The binder covered a surface of dehydrogenase/reductase SDR family member 6 made of an extended strand, an adjoining helix with nonpolar and charged side chains, and the loops around them.

Target sequence: MVDGGSIILNGSISSIKGHHAASLLSATKAAVRSFARTWTVDLKERKIRVNTISPGAIETPAWNKVGFDEEKKEKFVGGFLSAIPMKRFGTADEIAKAVVFLASDDSSYITGIELFVDGGVAQV

Starting binder: ESYTYERPIYVDPKRPPPKEDLREVVRQAYEAMLGGDEEELNRILKRSEEEGRGYRFYIMRRIRHHN

Co-folded model of the target and the binder:
Amino acid sequence: MVDGGSIILNGSISSIKGHHAASLLSATKAAVRSFARTWTVDLKERKIRVNTISPGAIETPAWNKVGFDEEKKEKFVGGFLSAIPMKRFGTADEIAKAVVFLASDDSSYITGIELFVDGGVAQV
Amino acid sequence: ESYTYERPIYVDPKRPPPKEDLREVVRQAYEAMLGGDEEELNRILKRSEEEGRGYRFYIMRRIRHHN
């Protein structure tokens, strides 16, 4: 790593397995957020920024396959929507845009944070 | 039994990638992870490492605890 770089930690994208997505996301975020703060301090002399991306409920590519049961998808998604203020799942591209922001000079005064890309689910 | 961990993305300030190139690579990596497509994810990570661009995905590996 060279001075002035940017490190983006991936908080949790592993699974949306429980119906308590907000609780799962919060526990995962706490652990990864701690790493971002610690590394910001450890790397400050090298002017390296360290931030975390914490995704919420994100669409799976499986839902775009021909023959996928739309009724089953609607019931599954609908079960989560009451917990998501924005009332939809996010997309992989929406996560990617946040990563690019943290990677670029657009975020030059941002370090040690956790950036939620979650439609508000972990905020309420 | 098995542990999966994801390595951070590092961006080199001396050779910053075009934002649209990085966006597309990250989008593809996330879709591969979400879809369980390990072969595609490995291909994306290997290409990023081999091309010596101004960004580097540290290799995301599934490490089996007792392997």

The binder's first strand paired with the backbone of target Ser6 and Ile8, while its first helix lay across target Ala92, Ile95, Ala96, Val99 and Val100. Every structure and binding effect described here was computed, not measured. Each trial made replacements in the best binder so far, called the current lead.

Trial 1 combined Pro8→Asp and Tyr30→Phe. The strand proline had touched target Ile7 and Leu9, and the helix tyrosine had hydrogen-bonded to target Asn10 while resting against Ile13 and Ile95. In the mutant, predicted binding was preserved, and the lead stood. Asp8 kept target Leu9, and Phe30 kept Asn10 and Ile95, suggesting that the tyrosine hydroxyl was dispensable.

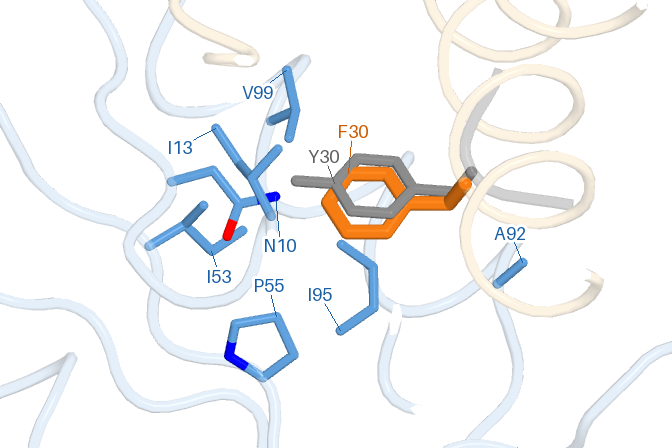
Tyr30→Phe near target Asn10, Ile13 and Ile95, with the old side chain gray, the new one orange and target residues blue. In every panel, a dashed line is a polar contact in that particular model; the text counts only contacts that most of the models share.

Trial 2 paired Val11→Ser with Tyr58→Val. Val11 had joined backbones with target Ser6 and touched Ala103; Tyr58, on the second strand, had grazed target Met1. Upon these replacements, the complex was predicted to form as readily, and neither was kept. Val58 made no lasting contact, and binder Met33 lost target Ile13. Ser11 retained both partners and hydrogen-bonded to the Ala103 backbone, perhaps offsetting its smaller nonpolar surface.

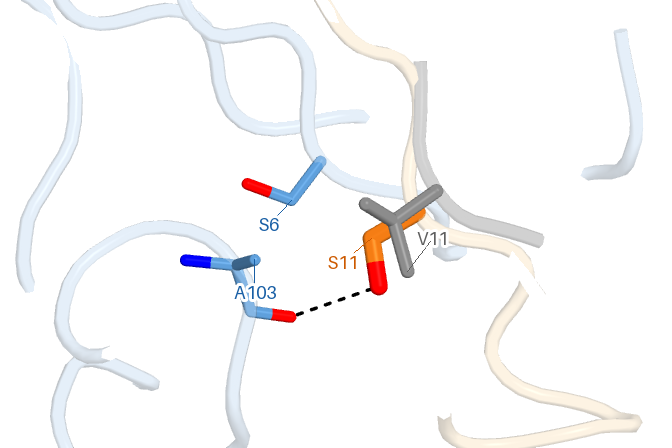
Val11→Ser beside target Ser6 and Ala103.

Trial 3 introduced Gly35→Asn where the helix had only brushed target Thr60 and Pro61. The computed binding verdict was neutral, leaving the lead unchanged. Asn35 hydrogen-bonded to Thr60, and both it and binder Glu31 met Pro61, apparently too little to matter alone.

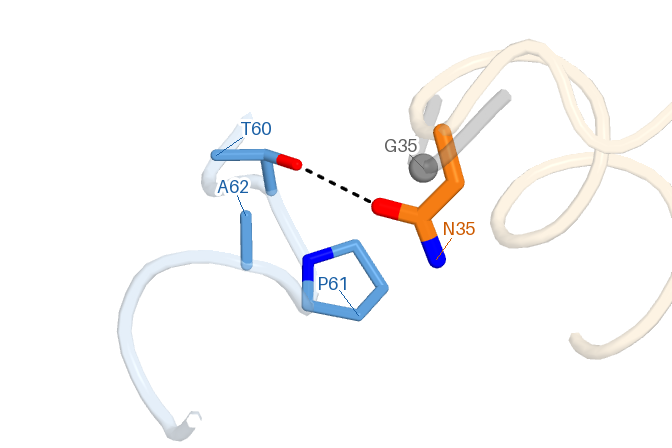
Gly35→Asn beside target Thr60, Pro61 and Ala62.

Trial 4 tested Val11→Met, at the strand position contacting target Ser6 and Ala103. Benchmarked against the current lead, the variant ranked equally for predicted binding and was set aside. Methionine made the same contacts, consistent with a position that works mainly through its backbone.

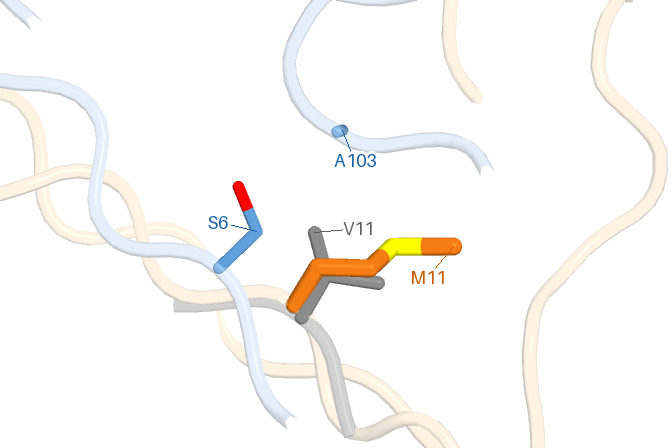
Val11→Met beside target Ser6 and Ala103.

Trial 5, Ile9→Val, shortened a strand residue that had paired with and leaned against target Ile8. The mutant's modelled binding was preserved, and isoleucine stayed. Valine maintained both interactions, so the extra carbon probably contributed little.

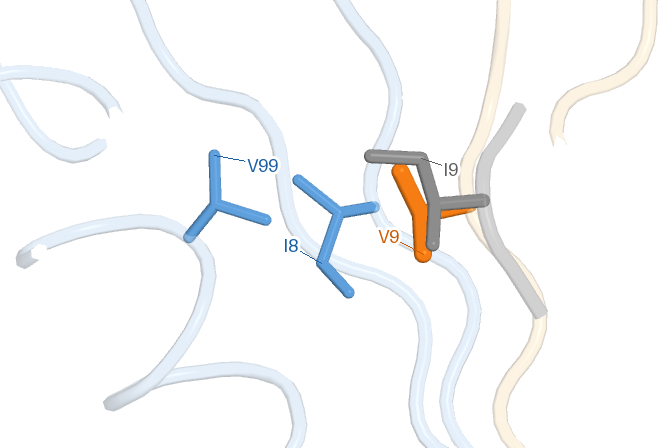
Ile9→Val near target Ile8 and Val99.

Trial 6 combined Arg7→Leu with Gly35→Asn. The strand arginine had lacked a stable target contact, and the glycine had skimmed target Thr60 and Pro61. With both replacements, the complex was predicted to form more readily, and this became the current lead. Leu7 grazed target Asn10, Asn35 repeated its earlier contacts, and binder Leu34 lost target Ile13. Since Asn35 alone had been neutral, the gain presumably came from Leu7 or the combination, although leucine's faint contact did not explain it.

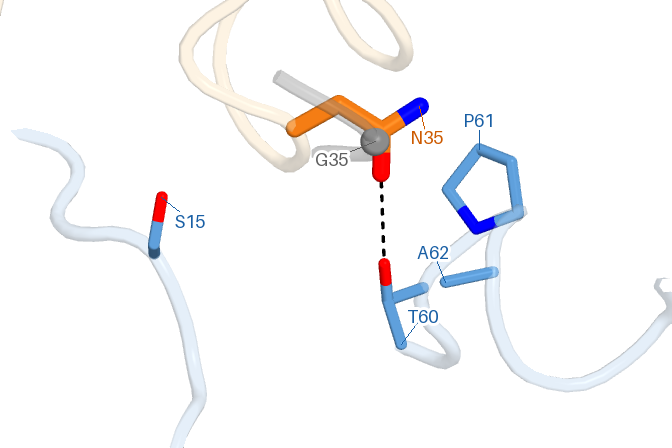
Gly35→Asn with target Ser15, Thr60, Pro61 and Ala62.

Trial 7 made two helix replacements, Arg23→Phe and Leu34→Glu. Arg23 had formed a salt bridge with target Asp93, close to the like-charged Lys97; Leu34 had covered target Ile58 and Pro61. The computed verdict was unfavorable, and both were discarded. Phe23 lay against target Asp93, Ala96 and Lys97, while Glu34 kept only Ile58. Losing the salt bridge, placing a charge against nonpolar residues, or both could have been responsible.

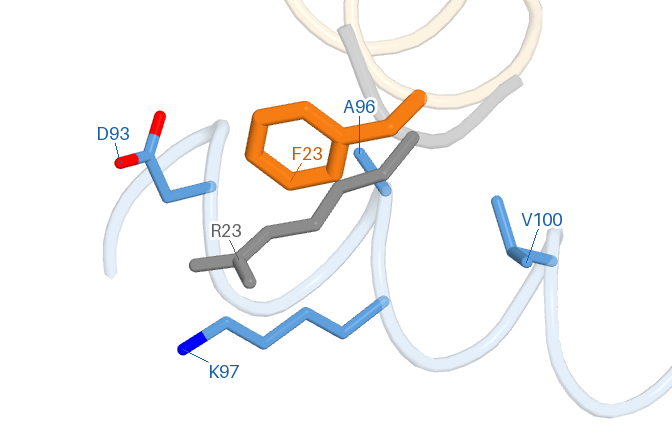
Arg23→Phe among target Asp93, Ala96, Lys97 and Val100.

Trial 8 introduced Pro8→Leu, where the proline now touched only target Leu9. Against the current lead, the variant ranked higher for predicted binding and replaced it. Leu8 reached target Ile7, Leu9 and Trp39, and binder Leu7 gained a backbone hydrogen bond with target Asn10. Binder Ile9 shifted its packing from target Ile8 to Val99, and binder Met60 from target Trp39 to Phe35. Leucine probably filled this hydrophobic patch better, and removing proline may have allowed more regular strand pairing.

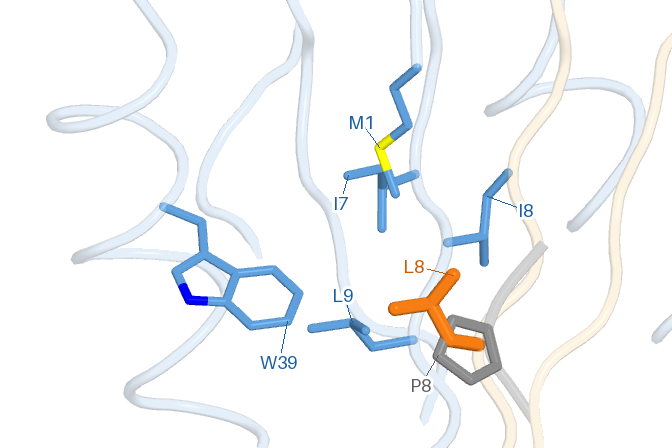
Pro8→Leu near target Ile7, Leu9 and Trp39.

Trial 9, Asn35→Tyr, altered the helix residue that bonded to target Thr60 and touched Pro61. Predicted binding was preserved, and asparagine remained. Tyr35 contacted target Pro61, Ala62 and Lys65 and hydrogen-bonded to that lysine, while binder Glu1 lost its backbone bond with target Lys17. Gains and losses plausibly cancelled.

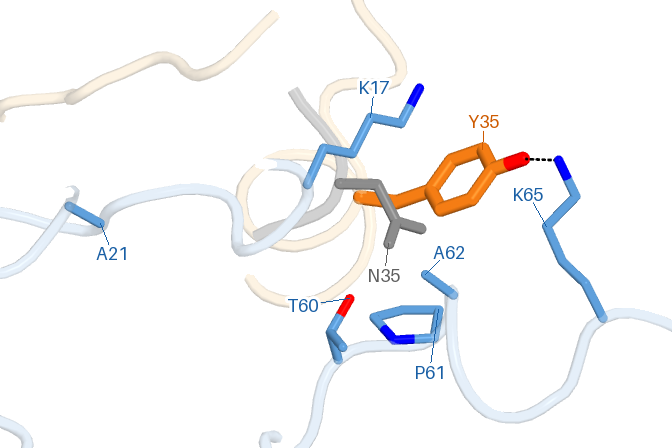
Asn35→Tyr beside target Thr60, Pro61, Ala62 and Lys65.

Trial 10 placed Pro13→Lys in the loop after the first strand, where proline had rested on target Val2, Gly4 and Gly5. Upon replacement, the complex was expected to form more readily, and Lys13 was carried forward. It kept Gly4 and formed a salt bridge with target Asp105, a likely source of the gain. Binder Tyr10 also bonded to the Gly4 backbone, and binder Leu7 settled against target Asn10.

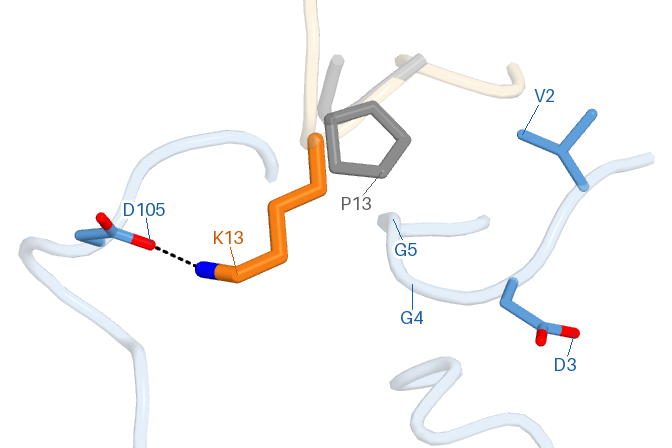
Pro13→Lys near target Val2, Gly4, Gly5 and Asp105.

Trial 11 tested Leu34→Thr, at a helix position then touching target Ser23, Ile58 and Pro61. The modelled verdict was neutral, so leucine stayed. Thr34 kept Ser23 and Ile58, and new contacts of binder Tyr3 with target Ser15 and binder Tyr30 with target Ala92 may have compensated for Pro61.

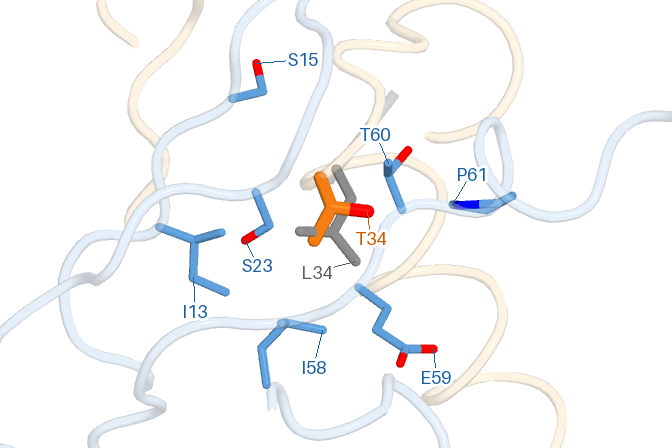
Leu34→Thr among target Ser23, Ile58 and Pro61.

Trial 12, Met60→Leu, changed a second-strand residue lying against target Phe35. The variant ranked level with the current lead for predicted binding and was not adopted. Leu60 merely brushed target Leu9, suggesting that the Phe35 contact was minor or was offset by small gains along the first strand.

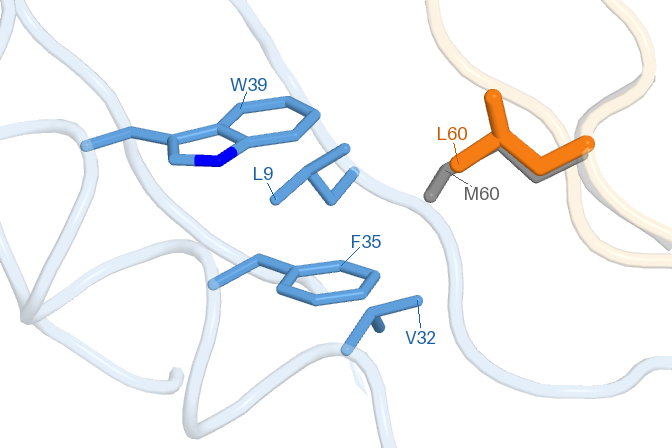
Met60→Leu near target Leu9, Phe35 and Trp39.

Trial 13 joined Met33→Gln and Leu34→His in the helix. Met33 had touched target Ile13, and Leu34 target Ser23, Ile58 and Pro61. The mutant's computed binding was diminished, and the lead stood. Gln33 scarcely reached target Ser12 and Ile13, while His34 met target Ile13 and Thr60 and bonded to the Ile58 backbone. Binder Glu1, Tyr3 and Thr4 lost hydrogen bonds to target Lys17, Ser15 and Ser14, so the pair may have loosened the neighboring strand.

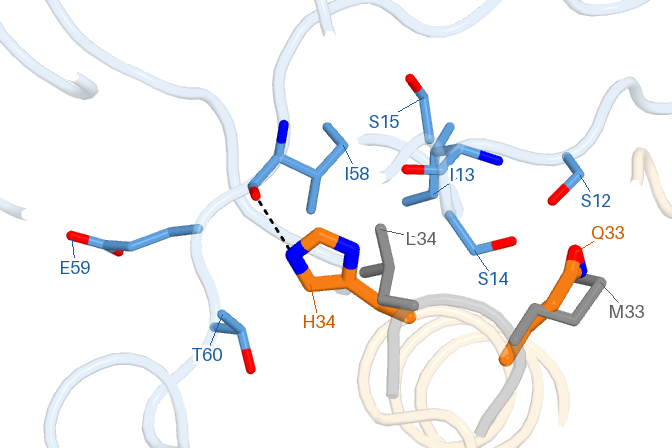
Met33→Gln and Leu34→His near target Ser12, Ile13, Ile58 and Thr60.

Trial 14 made Asp12→Asn at a loop position in slight contact with target Val2. The complex was predicted to form as readily as before, and aspartate was retained. Asn12 only grazed target Gly5, implying little role for this peripheral charge.

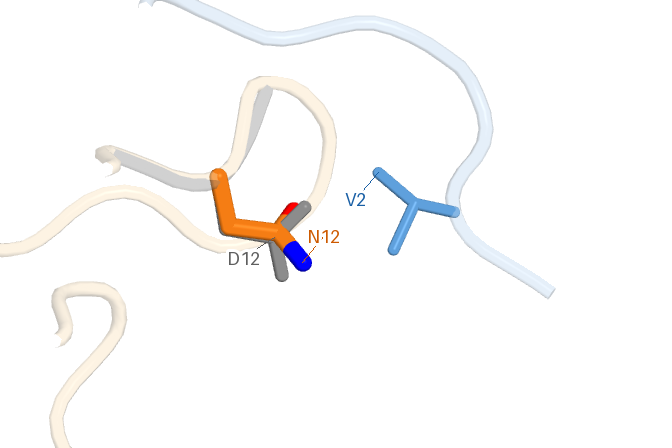
Asp12→Asn beside target Val2.

Trial 15 introduced Glu31→Tyr where the helix touched target Pro61. The computed binding verdict was neutral, and the lead was unchanged. Tyr31 contacted target Pro61 and Ala92, but binder Asn35 lost its hydrogen bond to target Thr60, possibly an even exchange.

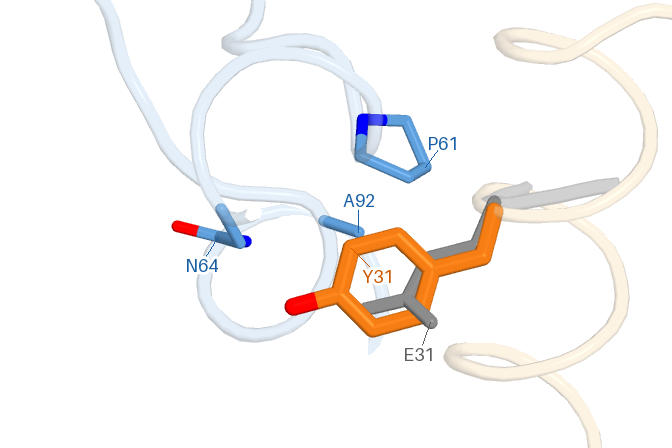
Glu31→Tyr near target Pro61, Asn64 and Ala92.

Trial 16 combined Leu7→Glu with Lys13→Pro. Leu7 had touched target Asn10 and bonded to it through its backbone; Lys13 had met target Gly4 and bridged to Asp105. Benchmarked against the current lead, the variant ranked lower for predicted binding and was dropped. Glu7 kept its backbone pairing and packing with Asn10 but lost another hydrogen bond to it. Pro13 returned to target Val2, Gly4 and Gly5, and binder Tyr10 lost its bond to Gly4. The missing salt bridge probably contributed, though the replacements were not separated.

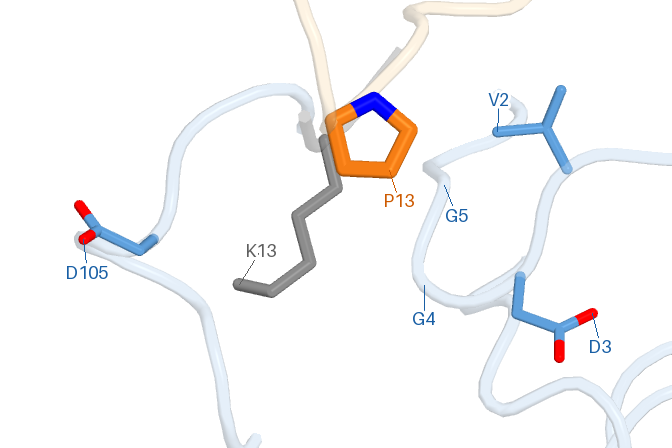
Lys13→Pro near target Val2, Gly4, Gly5 and Asp105.

Trial 17, Tyr30→Val, shrank the helix residue that bonded to target Asn10 and lay against Ile13 and Ile95. Modelled binding was preserved, and tyrosine stayed. Val30 gave up Asn10 but touched target Ile13, Ala92 and Ile95, suggesting that nonpolar packing sufficed here.

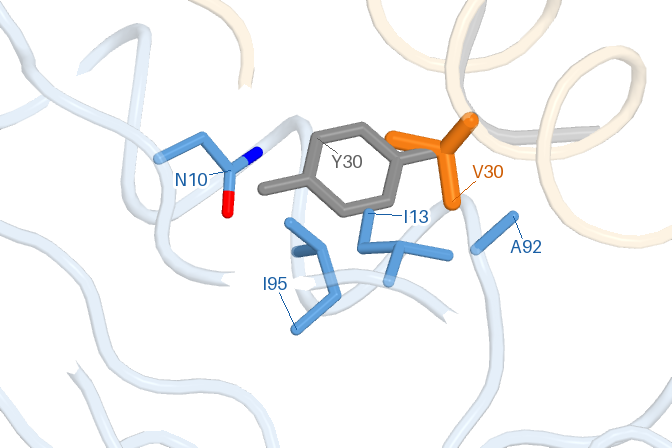
Tyr30→Val among target Asn10, Ile13, Ala92 and Ile95.

The best design overall came from trial 10 and carried Arg7→Leu, Pro8→Leu, Pro13→Lys and Gly35→Asn. It ranked far above the starting binder for predicted binding, and its interface was modelled with confidence.

Final binder: ESYTYELLIYVDKKRPPPKEDLREVVRQAYEAMLNGDEEELNRILKRSEEEGRGYRFYIMRRIRHHN

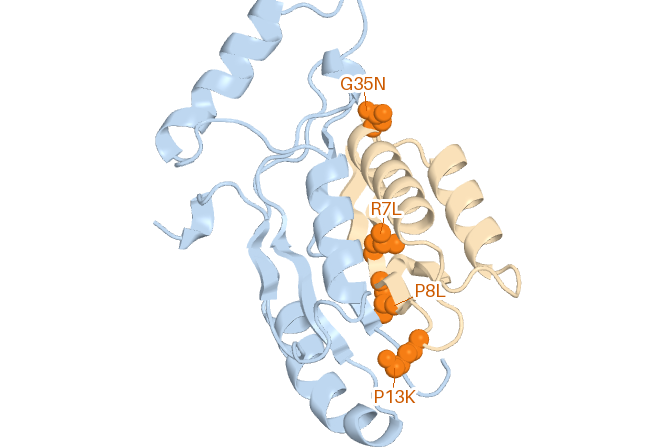
The final complex, with the target pale blue, the binder pale orange and side chains that differ from the start as orange spheres.

The predictions favor a binder that pairs its backbone along the target from Ser6 to Lys17, using binder positions 1, 3, 5, 7, 9 and 11. They favor leucine at binder position 8, against target Ile7, Leu9 and Trp39, and lysine at position 13, within reach of target Asp105. Leucine at binder position 7 is favored in company with asparagine at 35, which bonds to target Thr60.

On the binder helix, Leu22, Val26, Tyr30, Met33 and Leu34 supply nonpolar packing, flanked by salt bridges from Lys19 to target Asp106 and from Arg23 to target Asp93. Binder positions 11 and 30 tolerate varied side chains, and 34 accepts threonine. The predictions argue against proline at binder positions 8 and 13, and against the pairs Phe23 with Glu34, Gln33 with His34, and Glu7 with Pro13.